Scientist: A glutamine in one of the target's loops meets the nanobody's CDR2 and offers hydrogen bonds from an uncharged side chain. The target is the protein component of ribonuclease P from Actinomycetota.

Target sequence: MSLIGRLHYRRDFDNLRINGKKVKRGFLSVAFNPGDDFSDGVRVAFAIGRSVGGAVVRNRVKRRLREVFHQMINKQISIPSGDYLIRVFPGAENKSFTCLTQTLEKIVEDLRKDIGSRGY

Starting nanobody: QVQLQESGGGLVQPGGSLRLSCSASGSISGIILWGWYRQALGKQRELVANIVSTGSTYYIDSVKGRFTISRDNAKNMVYLQMNSLKPEDTAVYFCNAQQLLDPDDFHVKYYWGQGTQVTVSS

In silico complex, binder last:
Amino acid sequence: MSLIGRLHYRRDFDNLRINGKKVKRGFLSVAFNPGDDFSDGVRVAFAIGRSVGGAVVRNRVKRRLREVFHQMINKQISIPSGDYLIRVFPGAENKSFTCLTQTLEKIVEDLRKDIGSRGY
Amino acid sequence: QVQLQESGGGLVQPGGSLRLSCSASGSISGIILWGWYRQALGKQRELVANIVSTGSTYYIDSVKGRFTISRDNAKNMVYLQMNSLKPEDTAVYFCNAQQLLDPDDFHVKYYWGQGTQVTVSS
């Protein structure tokens, strides 16, 4: 990621934290900001506090949630274009991969319904 | 940086066929999904078909059985064969590529061609 890309990334996700559309299901909360008409794609960041566990635990949860996004691509599940801030709450570290997958897919479905008139 | 260019659009009568082509150039490594979208006048851009790098395909219901997406990896080409065309298929068709830029934070960049017009009218 270039220096210019890092500056845009930080600015965009600071704005997302404050102004993004939020959807929460249990142990996950997603703040989402859709792109413009021909959006730049999907960017996902994770916010996982120490209440979830130590660094090893937090990194494991991050890796598993990232894999869910990869599997959505491989399943050809439509992910709305835009920026996603995934906030993780305690309990997530103990969920099965199936539970993480179902939860994230439901959140993405909720987002599609909310922005259904916008498109990609 | 990826550049996409479509070709193959045109005017055709209902029931006719067209084949759209999309050439990709530039830094094309890391593309995990190729697709065709369309935008009819006054409507939002919608997915038509996509194909993942492993070969699996997806189609929206209105085009299943009529449209076929395919890839030629050696030529960096993606095709959309459109058969049994209907007036409601009239739209500008856009090639789309989705490139994984940062696997650590799941950053996927979308690239778009300029579009090619398909018009189906009697």
């Amino acid at each position: 990621m270039s220096l210019i890309g890092r500056l845009h990334y930080r600015r965009d996700f600071d704005n997302l934290r404050i102004n993004g559309k939020k959807v929460k299901r249990g142990f996950l909360s997603v703040a989402f900001n859709p792109g413009d008409d021909f959006s730049d794609g999907v960017r996902v960041a994770f916010a996982i506090g120490r209440s979830v566990g130590g660094a090893v635990v937090r990194n494991r949860v991050k890796r598993r949630l990232r894999e869910v996004f990869h599997q959505m691509i491989n399943k050809q599940i439509s992910i709305p274009s835009g920026d996603y801030l995934i906030r993780v709450f305690p309990g997530a570290e103990n969920k099965s991969f199936t539970c993480l997958t179902q939860t994230l897919e439901k959140i993405v479905e909720d987002l599609r319904k909310d922005i259904g008139s916008r498109g990609y | 940086q990826v550049q996409l260019q479509e070709s193959g659009g045109g005017l055709v009568q209902p029931g006719g066929s067209l084949r759209l082509s999309c050439s990709a150039s530039g830094s094309i490594s890391g593309i995990i999904l190729w697709g065709w979208y369309r935008q009819a006048l006054g409507k939002q851009r919608e997915l038509v078909a996509n194909i993942v790098s492993t070969g699996s395909t997806y189609y929206i219901d209105s085009v299943k059985g009529r449209f076929t997406i395919s890839r030629d990896n050696a030529k960096n080409m993606v095709y959309l064969q459109m058969n049994s065309l209907k007036p409601e298929d009239t739209a500008v068709y856009f090639c789309n590529a989705q490139q994984l830029l940062d696997p650590d934070d799941f950053h996927v960049k979308y690239y778009w061609g300029q579009g090619t017009q398909v018009t189906v009218s009697s």

With each chain numbered sequentially, that glutamine is Q76. How does the nanobody sit?

Colleague: All the structures and changes in binding here come from computation, with nothing measured. Its N50, V52, S56 and Y58 gather around target Q76. In CDR3, F106 lies against target V42, V44, F69, H70 and I73, while the backbones of F106, V108 and Y110 pair with target V44, V42 and D40.

Scientist: What happens with D105->G, H107->V and Y110->N, all in CDR3?

Colleague: That mutant is a far poorer predicted binder. Originally, D105 forms a salt bridge with target K62, H107 rests on target R43, and Y110 lies over target D40 and G41. No reliable pose emerges afterward. Glycine removes a charge and may loosen the loop, but no single substitution can be blamed.

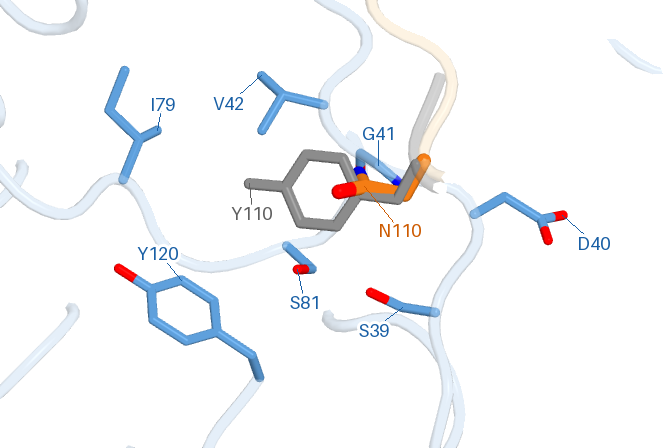
Y110->N laid onto the earlier pose near target D40, G41 and S81, with the old side chain gray, the new one orange and target residues blue. Dashes in these pictures mark polar contacts in a single prediction; only those that persist from model to model count as bonds in the text.

Scientist: And I32->Y in CDR1, S56->N in CDR2 and Y110->L?

Colleague: The combination is predicted to be severely damaging. I32 normally touches target I73, S56 makes a backbone hydrogen bond with target Q76, and Y110 covers target D40. Tyrosine might be too bulky at 32, and leucine offers no polar group at 110, but the mutant's placement is too uncertain to tell.

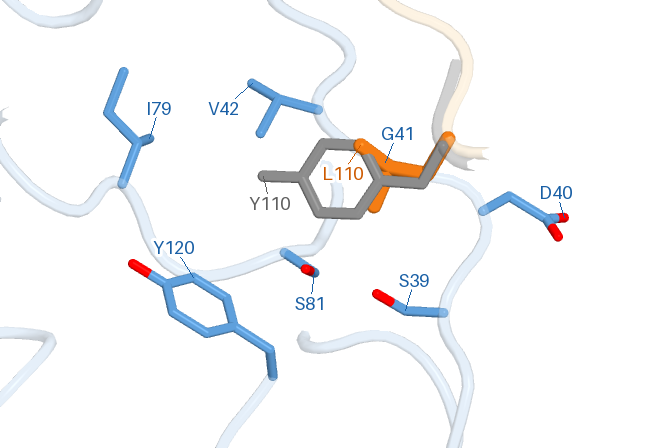
Y110->L laid onto the earlier pose near target D40, G41 and S81.

Scientist: How about N50->Y and I51->H in CDR2, with L100->F in CDR3?

Colleague: They are computed to be highly unfavorable. In the starting design, N50 hydrogen-bonds to target Q76, I51 only grazes it, and L100 leans on target H70. All three become rings, which could crowd the interface, though there is no dependable model of the complex to show it.

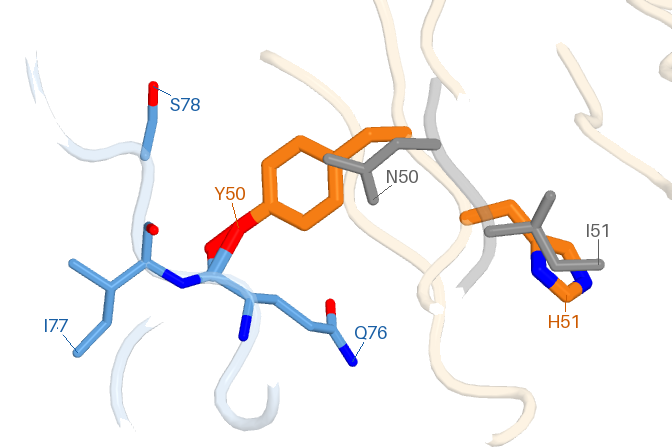
N50->Y and I51->H beside target Q76, I77 and S78.

Scientist: What does the pair N50->Q and D105->Q do?

Colleague: It gives a poorer predicted binder. Q50 keeps an amide but, one carbon longer, loses the hydrogen bonds to target Q76. Neutral Q105 gives up the salt bridge to target K62 and only brushes target V44 and R66. Nanobody P103 also loses its backbone hydrogen bond to target R66. Framework W112 gains contact with target F38, apparently too little to compensate.

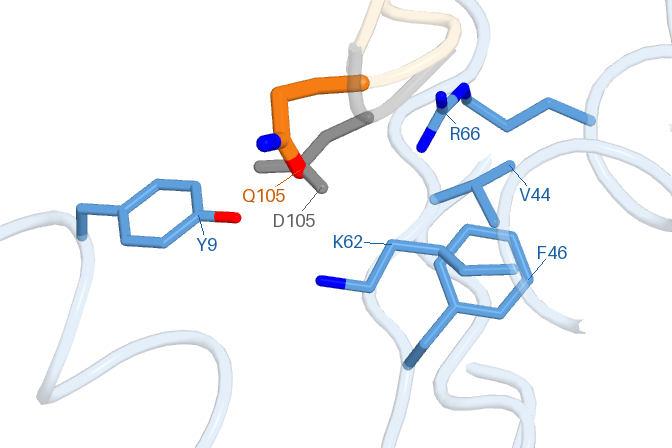
D105->Q among target V44, K62 and R66.

Scientist: Suppose CDR3 takes D102->Y, D104->S and Y110->V.

Colleague: That is predicted to be damaging. Position 102 has no lasting target contact either way, but S104 loses the backbone hydrogen bond that D104 makes with target R66. V110 touches target G41 without pairing with target D40, and neighboring K109 loses its salt bridge to D40. My inference is that the loop's grip loosens in two places.

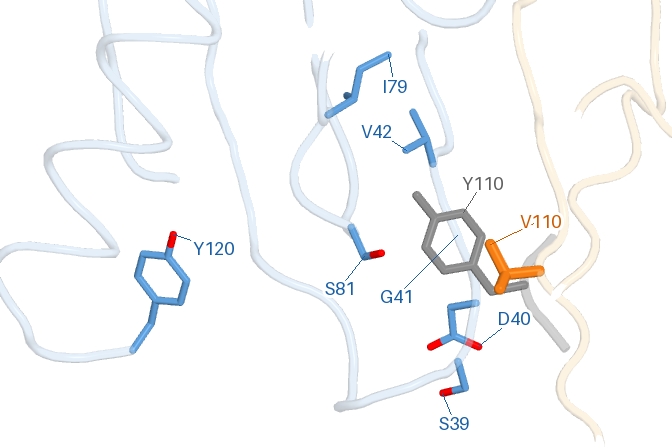
Y110->V near target D40, G41 and V42.

Scientist: What about L100->F with F106->Y?

Colleague: The mutant is a much poorer predicted binder, with no trustworthy pose. F106 occupies a largely nonpolar patch between a target strand and helix, where tyrosine's hydroxyl might lack room or a partner. The larger ring at 100 could also disturb the contact with target H70, so the cause stays unresolved.

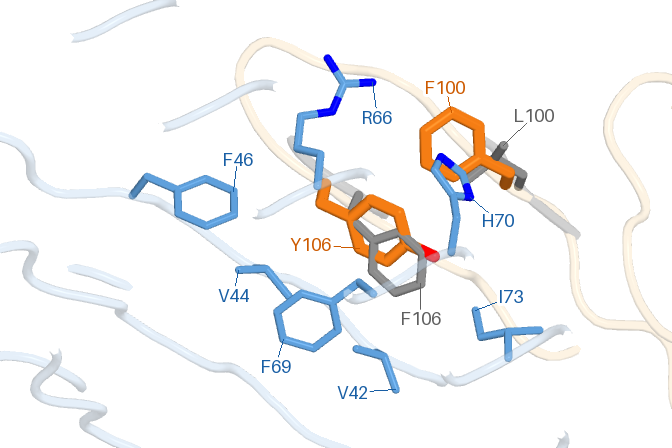
F106->Y and L100->F near target V42, V44, F69, H70 and I73.

Scientist: And V52->T with T57->S, in CDR2?

Colleague: These are predicted to be tolerated, with essentially no change. Threonine has roughly valine's shape and still lies against target Q76, while position 57 remains peripheral. S56 gains a hydrogen bond to Q76, but the P103 bond to target R66 and the D105 bridge to target K62 disappear, suggesting that neither is indispensable. The starting sequence remains the best design so far.

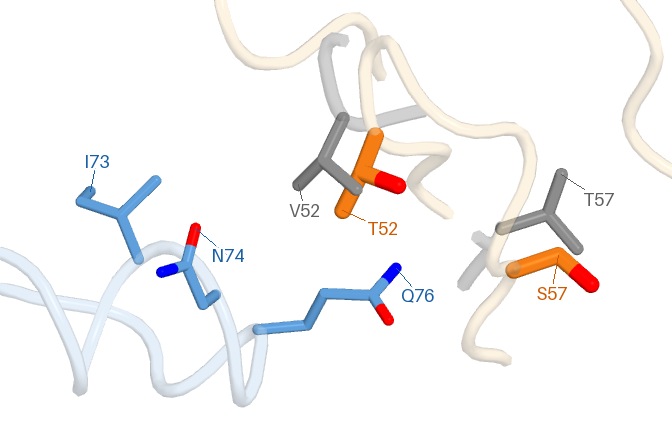
V52->T and T57->S near target I73, N74 and Q76.

Scientist: How do L100->S and Y110->I fare?

Colleague: They are computed to be unfavorable. Small, polar S100 no longer holds contact with target H70, and the nanobody adopts another pose, with I110 against target N94 and K95 instead of D40 and G41. Losing support on both sides of F106 may undermine the original arrangement.

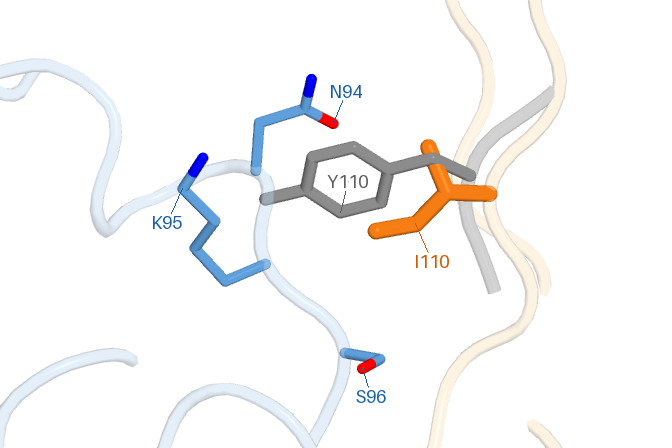
Y110->I near target N94, K95 and S96, with the old binder laid onto the new pose.

Scientist: What comes of D105->G, H107->T and V108->A?

Colleague: Predicted binding falls sharply, and no convincing pose forms. These positions supply the bridge to target K62, the contact with target R43 and the backbone pairing with target V42. Alanine can still make backbone bonds, but it and glycine favor an extended strand less than valine does, which may matter here.

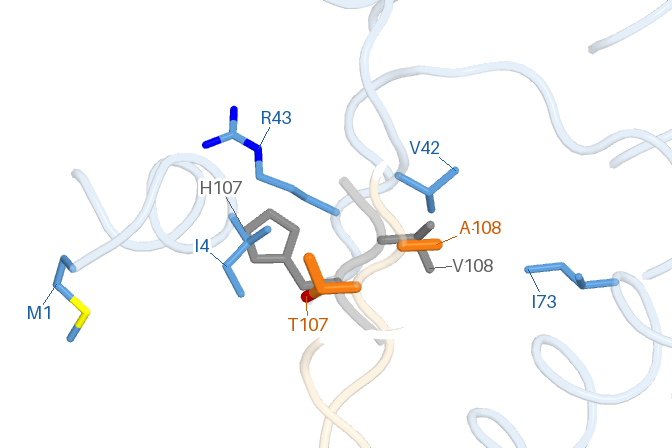
V108->A and H107->T near target V42, R43 and I73.

Scientist: What about I32->K, S56->N and Y110->N?

Colleague: This set is predicted to be advantageous, and becomes the best design so far. N110 preserves the backbone pairing and close contact with target D40 and adds a hydrogen bond to target S81, while W112 gains one to D40. A small amide seems to suit this polar edge. N56 keeps the backbone bond to target Q76, and K32 only skims target I73.

Some contacts go: nanobody R45 with target F38, P103 with target R66, and K109's packing against target D40. Both asparagine substitutions also appear in much poorer predicted binders, so their company matters, and none of the three earns sole credit.

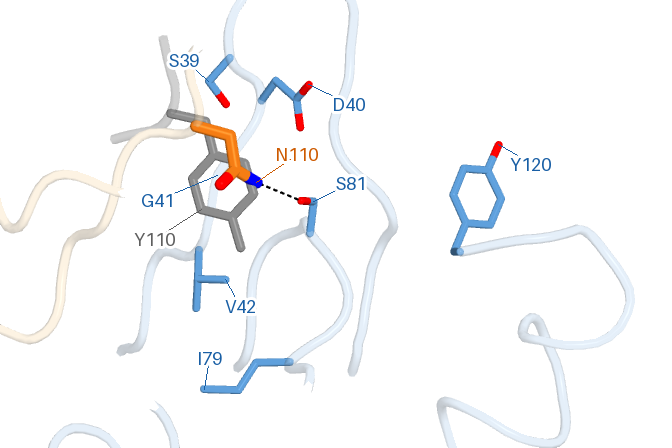
Y110->N near target D40, G41 and S81.

Scientist: On that background, what do P103->S and H107->I do?

Colleague: They yield a better predicted binder, which takes over as the best design so far. The contacts don't explain why. Position 103 trades a glancing touch on target H70 for one on R66, I107 meets target V42 and R43 only lightly, and W112 loses its bond to target D40. Serine may relax the turn, or isoleucine may support the strand, although valine and threonine, also strand formers, do not rescue the earlier mutants containing D105->G.

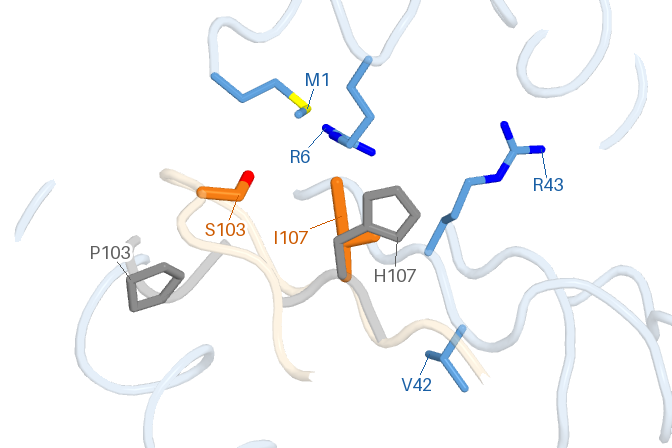
H107->I and P103->S near target R6, V42 and R43.

Scientist: With those carried forward, how do K32->L and L100->E compare?

Colleague: They are predicted to be very damaging, leaving the pose undetermined. K32 has little contact with target I73, whereas L100 rests against target H70. Putting a charge beside the nonpolar patch could be costly, but the leucine at 32 may contribute too.

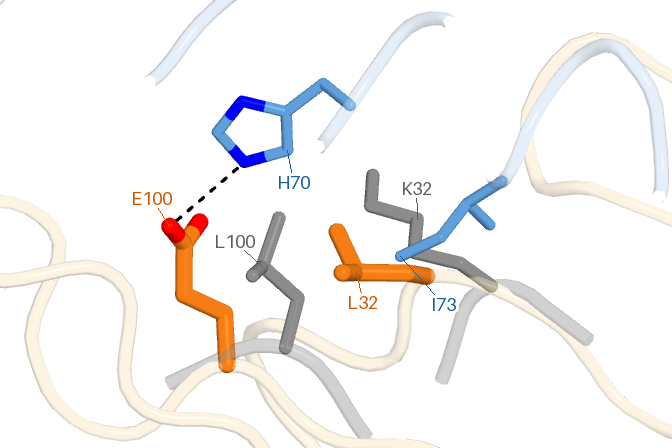
L100->E and K32->L near target H70 and I73.

Scientist: And V52->L, L100->I and V108->P?

Colleague: That mutant is computed to be strongly unfavorable and has no credible placement. V52 fits against target N74 and Q76, and L100 against H70, so both contacts face altered shapes. Proline also lacks the backbone NH used in strand pairing, making disruption between nanobody 108 and target V42 a plausible cause.

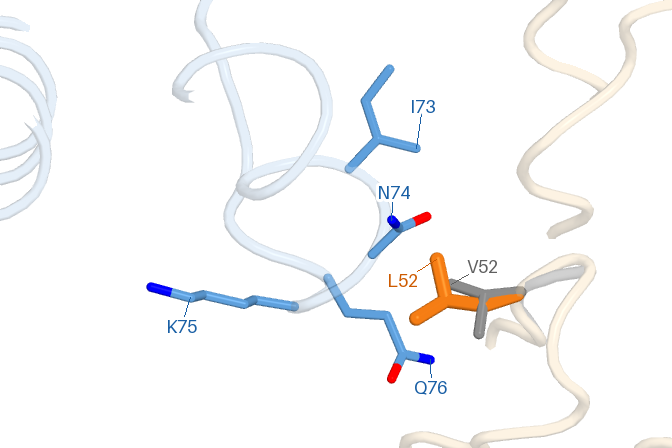
V52->L laid onto the earlier pose near target I73, N74 and Q76.

Scientist: What happens with N50->L, V52->I and D105->M?

Colleague: The result is a far poorer predicted binder, without a settled pose. Leucine cannot reproduce N50's side-chain hydrogen bonding to target Q76, isoleucine adds bulk beside target N74, and methionine cannot form a salt bridge with target K62. These regions may need polar partners more than extra hydrocarbon.

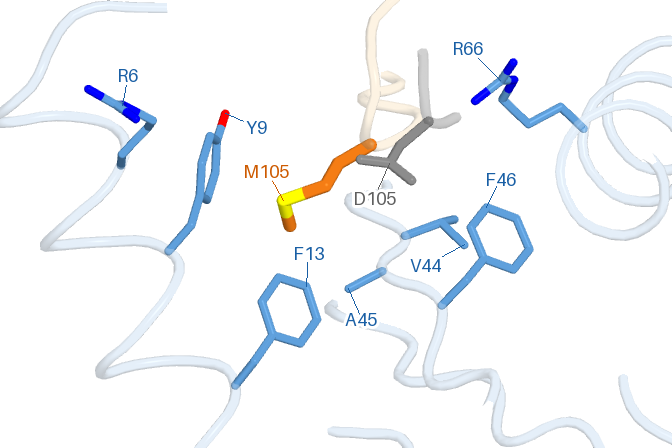
D105->M among target Y9, F13, V44 and R66.

Scientist: How about T57->N and Y58->R in CDR2, with D105->W?

Colleague: Together they are predicted to be heavily damaging. N57 stays marginal, while R58 turns a slight contact with target Q76 into close packing and a hydrogen bond to its backbone. W105 exchanges the bridge to target K62 for contact with target Y9 and backbone pairing with V44. Nanobody N50, I107 and K109 also gain contacts, with target Q76, R43 and S39 respectively. The lost charge pair may contribute, but the contacts don't account for so large a decline.

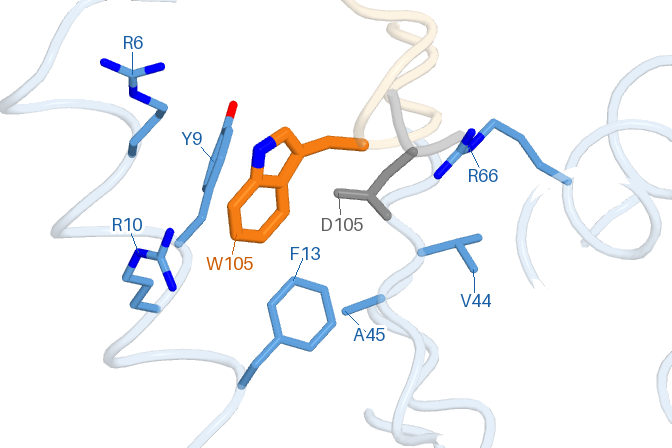
D105->W among target Y9, F13, V44 and R66.

Scientist: And N50->H, F106->Q and N110->S?

Colleague: These are computed to be deeply unfavorable, and the nanobody binds in a different predicted pose. H50 leaves target Q76 for G54 and V57. Q106 leaves the nonpolar patch for target R64 and E67, and S110 moves from target D40 and S81 to N94. Glutamine is an unlikely replacement for a ring in that patch, though all three substitutions alter interface residues.

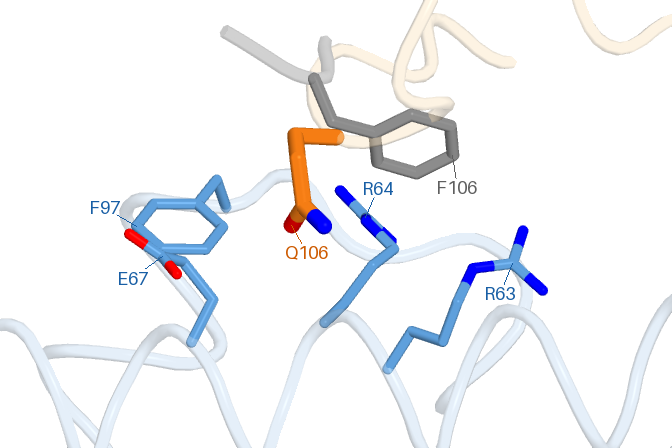
F106->Q near target R63, R64 and E67, with the old binder laid onto the new pose.

Scientist: Which design comes out best overall?

Colleague: The one carrying I32->K, S56->N, P103->S, H107->I and Y110->N. It is a far better predicted binder than the start, with a confidently modelled interface.

Final nanobody: QVQLQESGGGLVQPGGSLRLSCSASGSISGIKLWGWYRQALGKQRELVANIVSTGNTYYIDSVKGRFTISRDNAKNMVYLQMNSLKPEDTAVYFCNAQQLLDSDDFIVKNYWGQGTQVTVSS

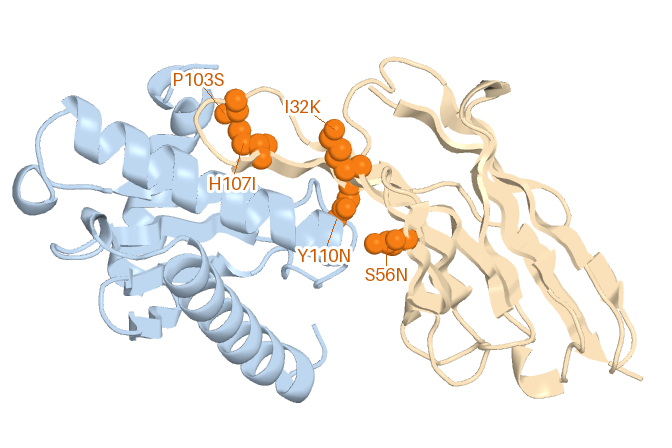
The whole final complex, with the target pale blue, the nanobody pale orange and side chains differing from the start shown as orange spheres.

Scientist: So what does this target want from a binder?

Colleague: The predictions favor phenylalanine at 106, against target V42, V44, F69, H70, I73 and I79, with leucine at 100 beside target H70. They favor a CDR3 strand whose backbone at 106, 108 and 110 pairs with target V44, V42 and D40, with valine at 108 and, in the right company, asparagine at 110 reaching target S81. The best design keeps D104 by target R66 and D105 opposite target K62. Around target Q76, it uses short amides at 50 and 56 and a compact side chain at 52, while framework R45 and W112 rest on target F38.

The predictions argue against replacing N50, L100, D105 or F106, putting proline in the paired strand, or adding bulk merely to gain contacts. Every mutant combines substitutions, so these preferences for individual positions remain inferences.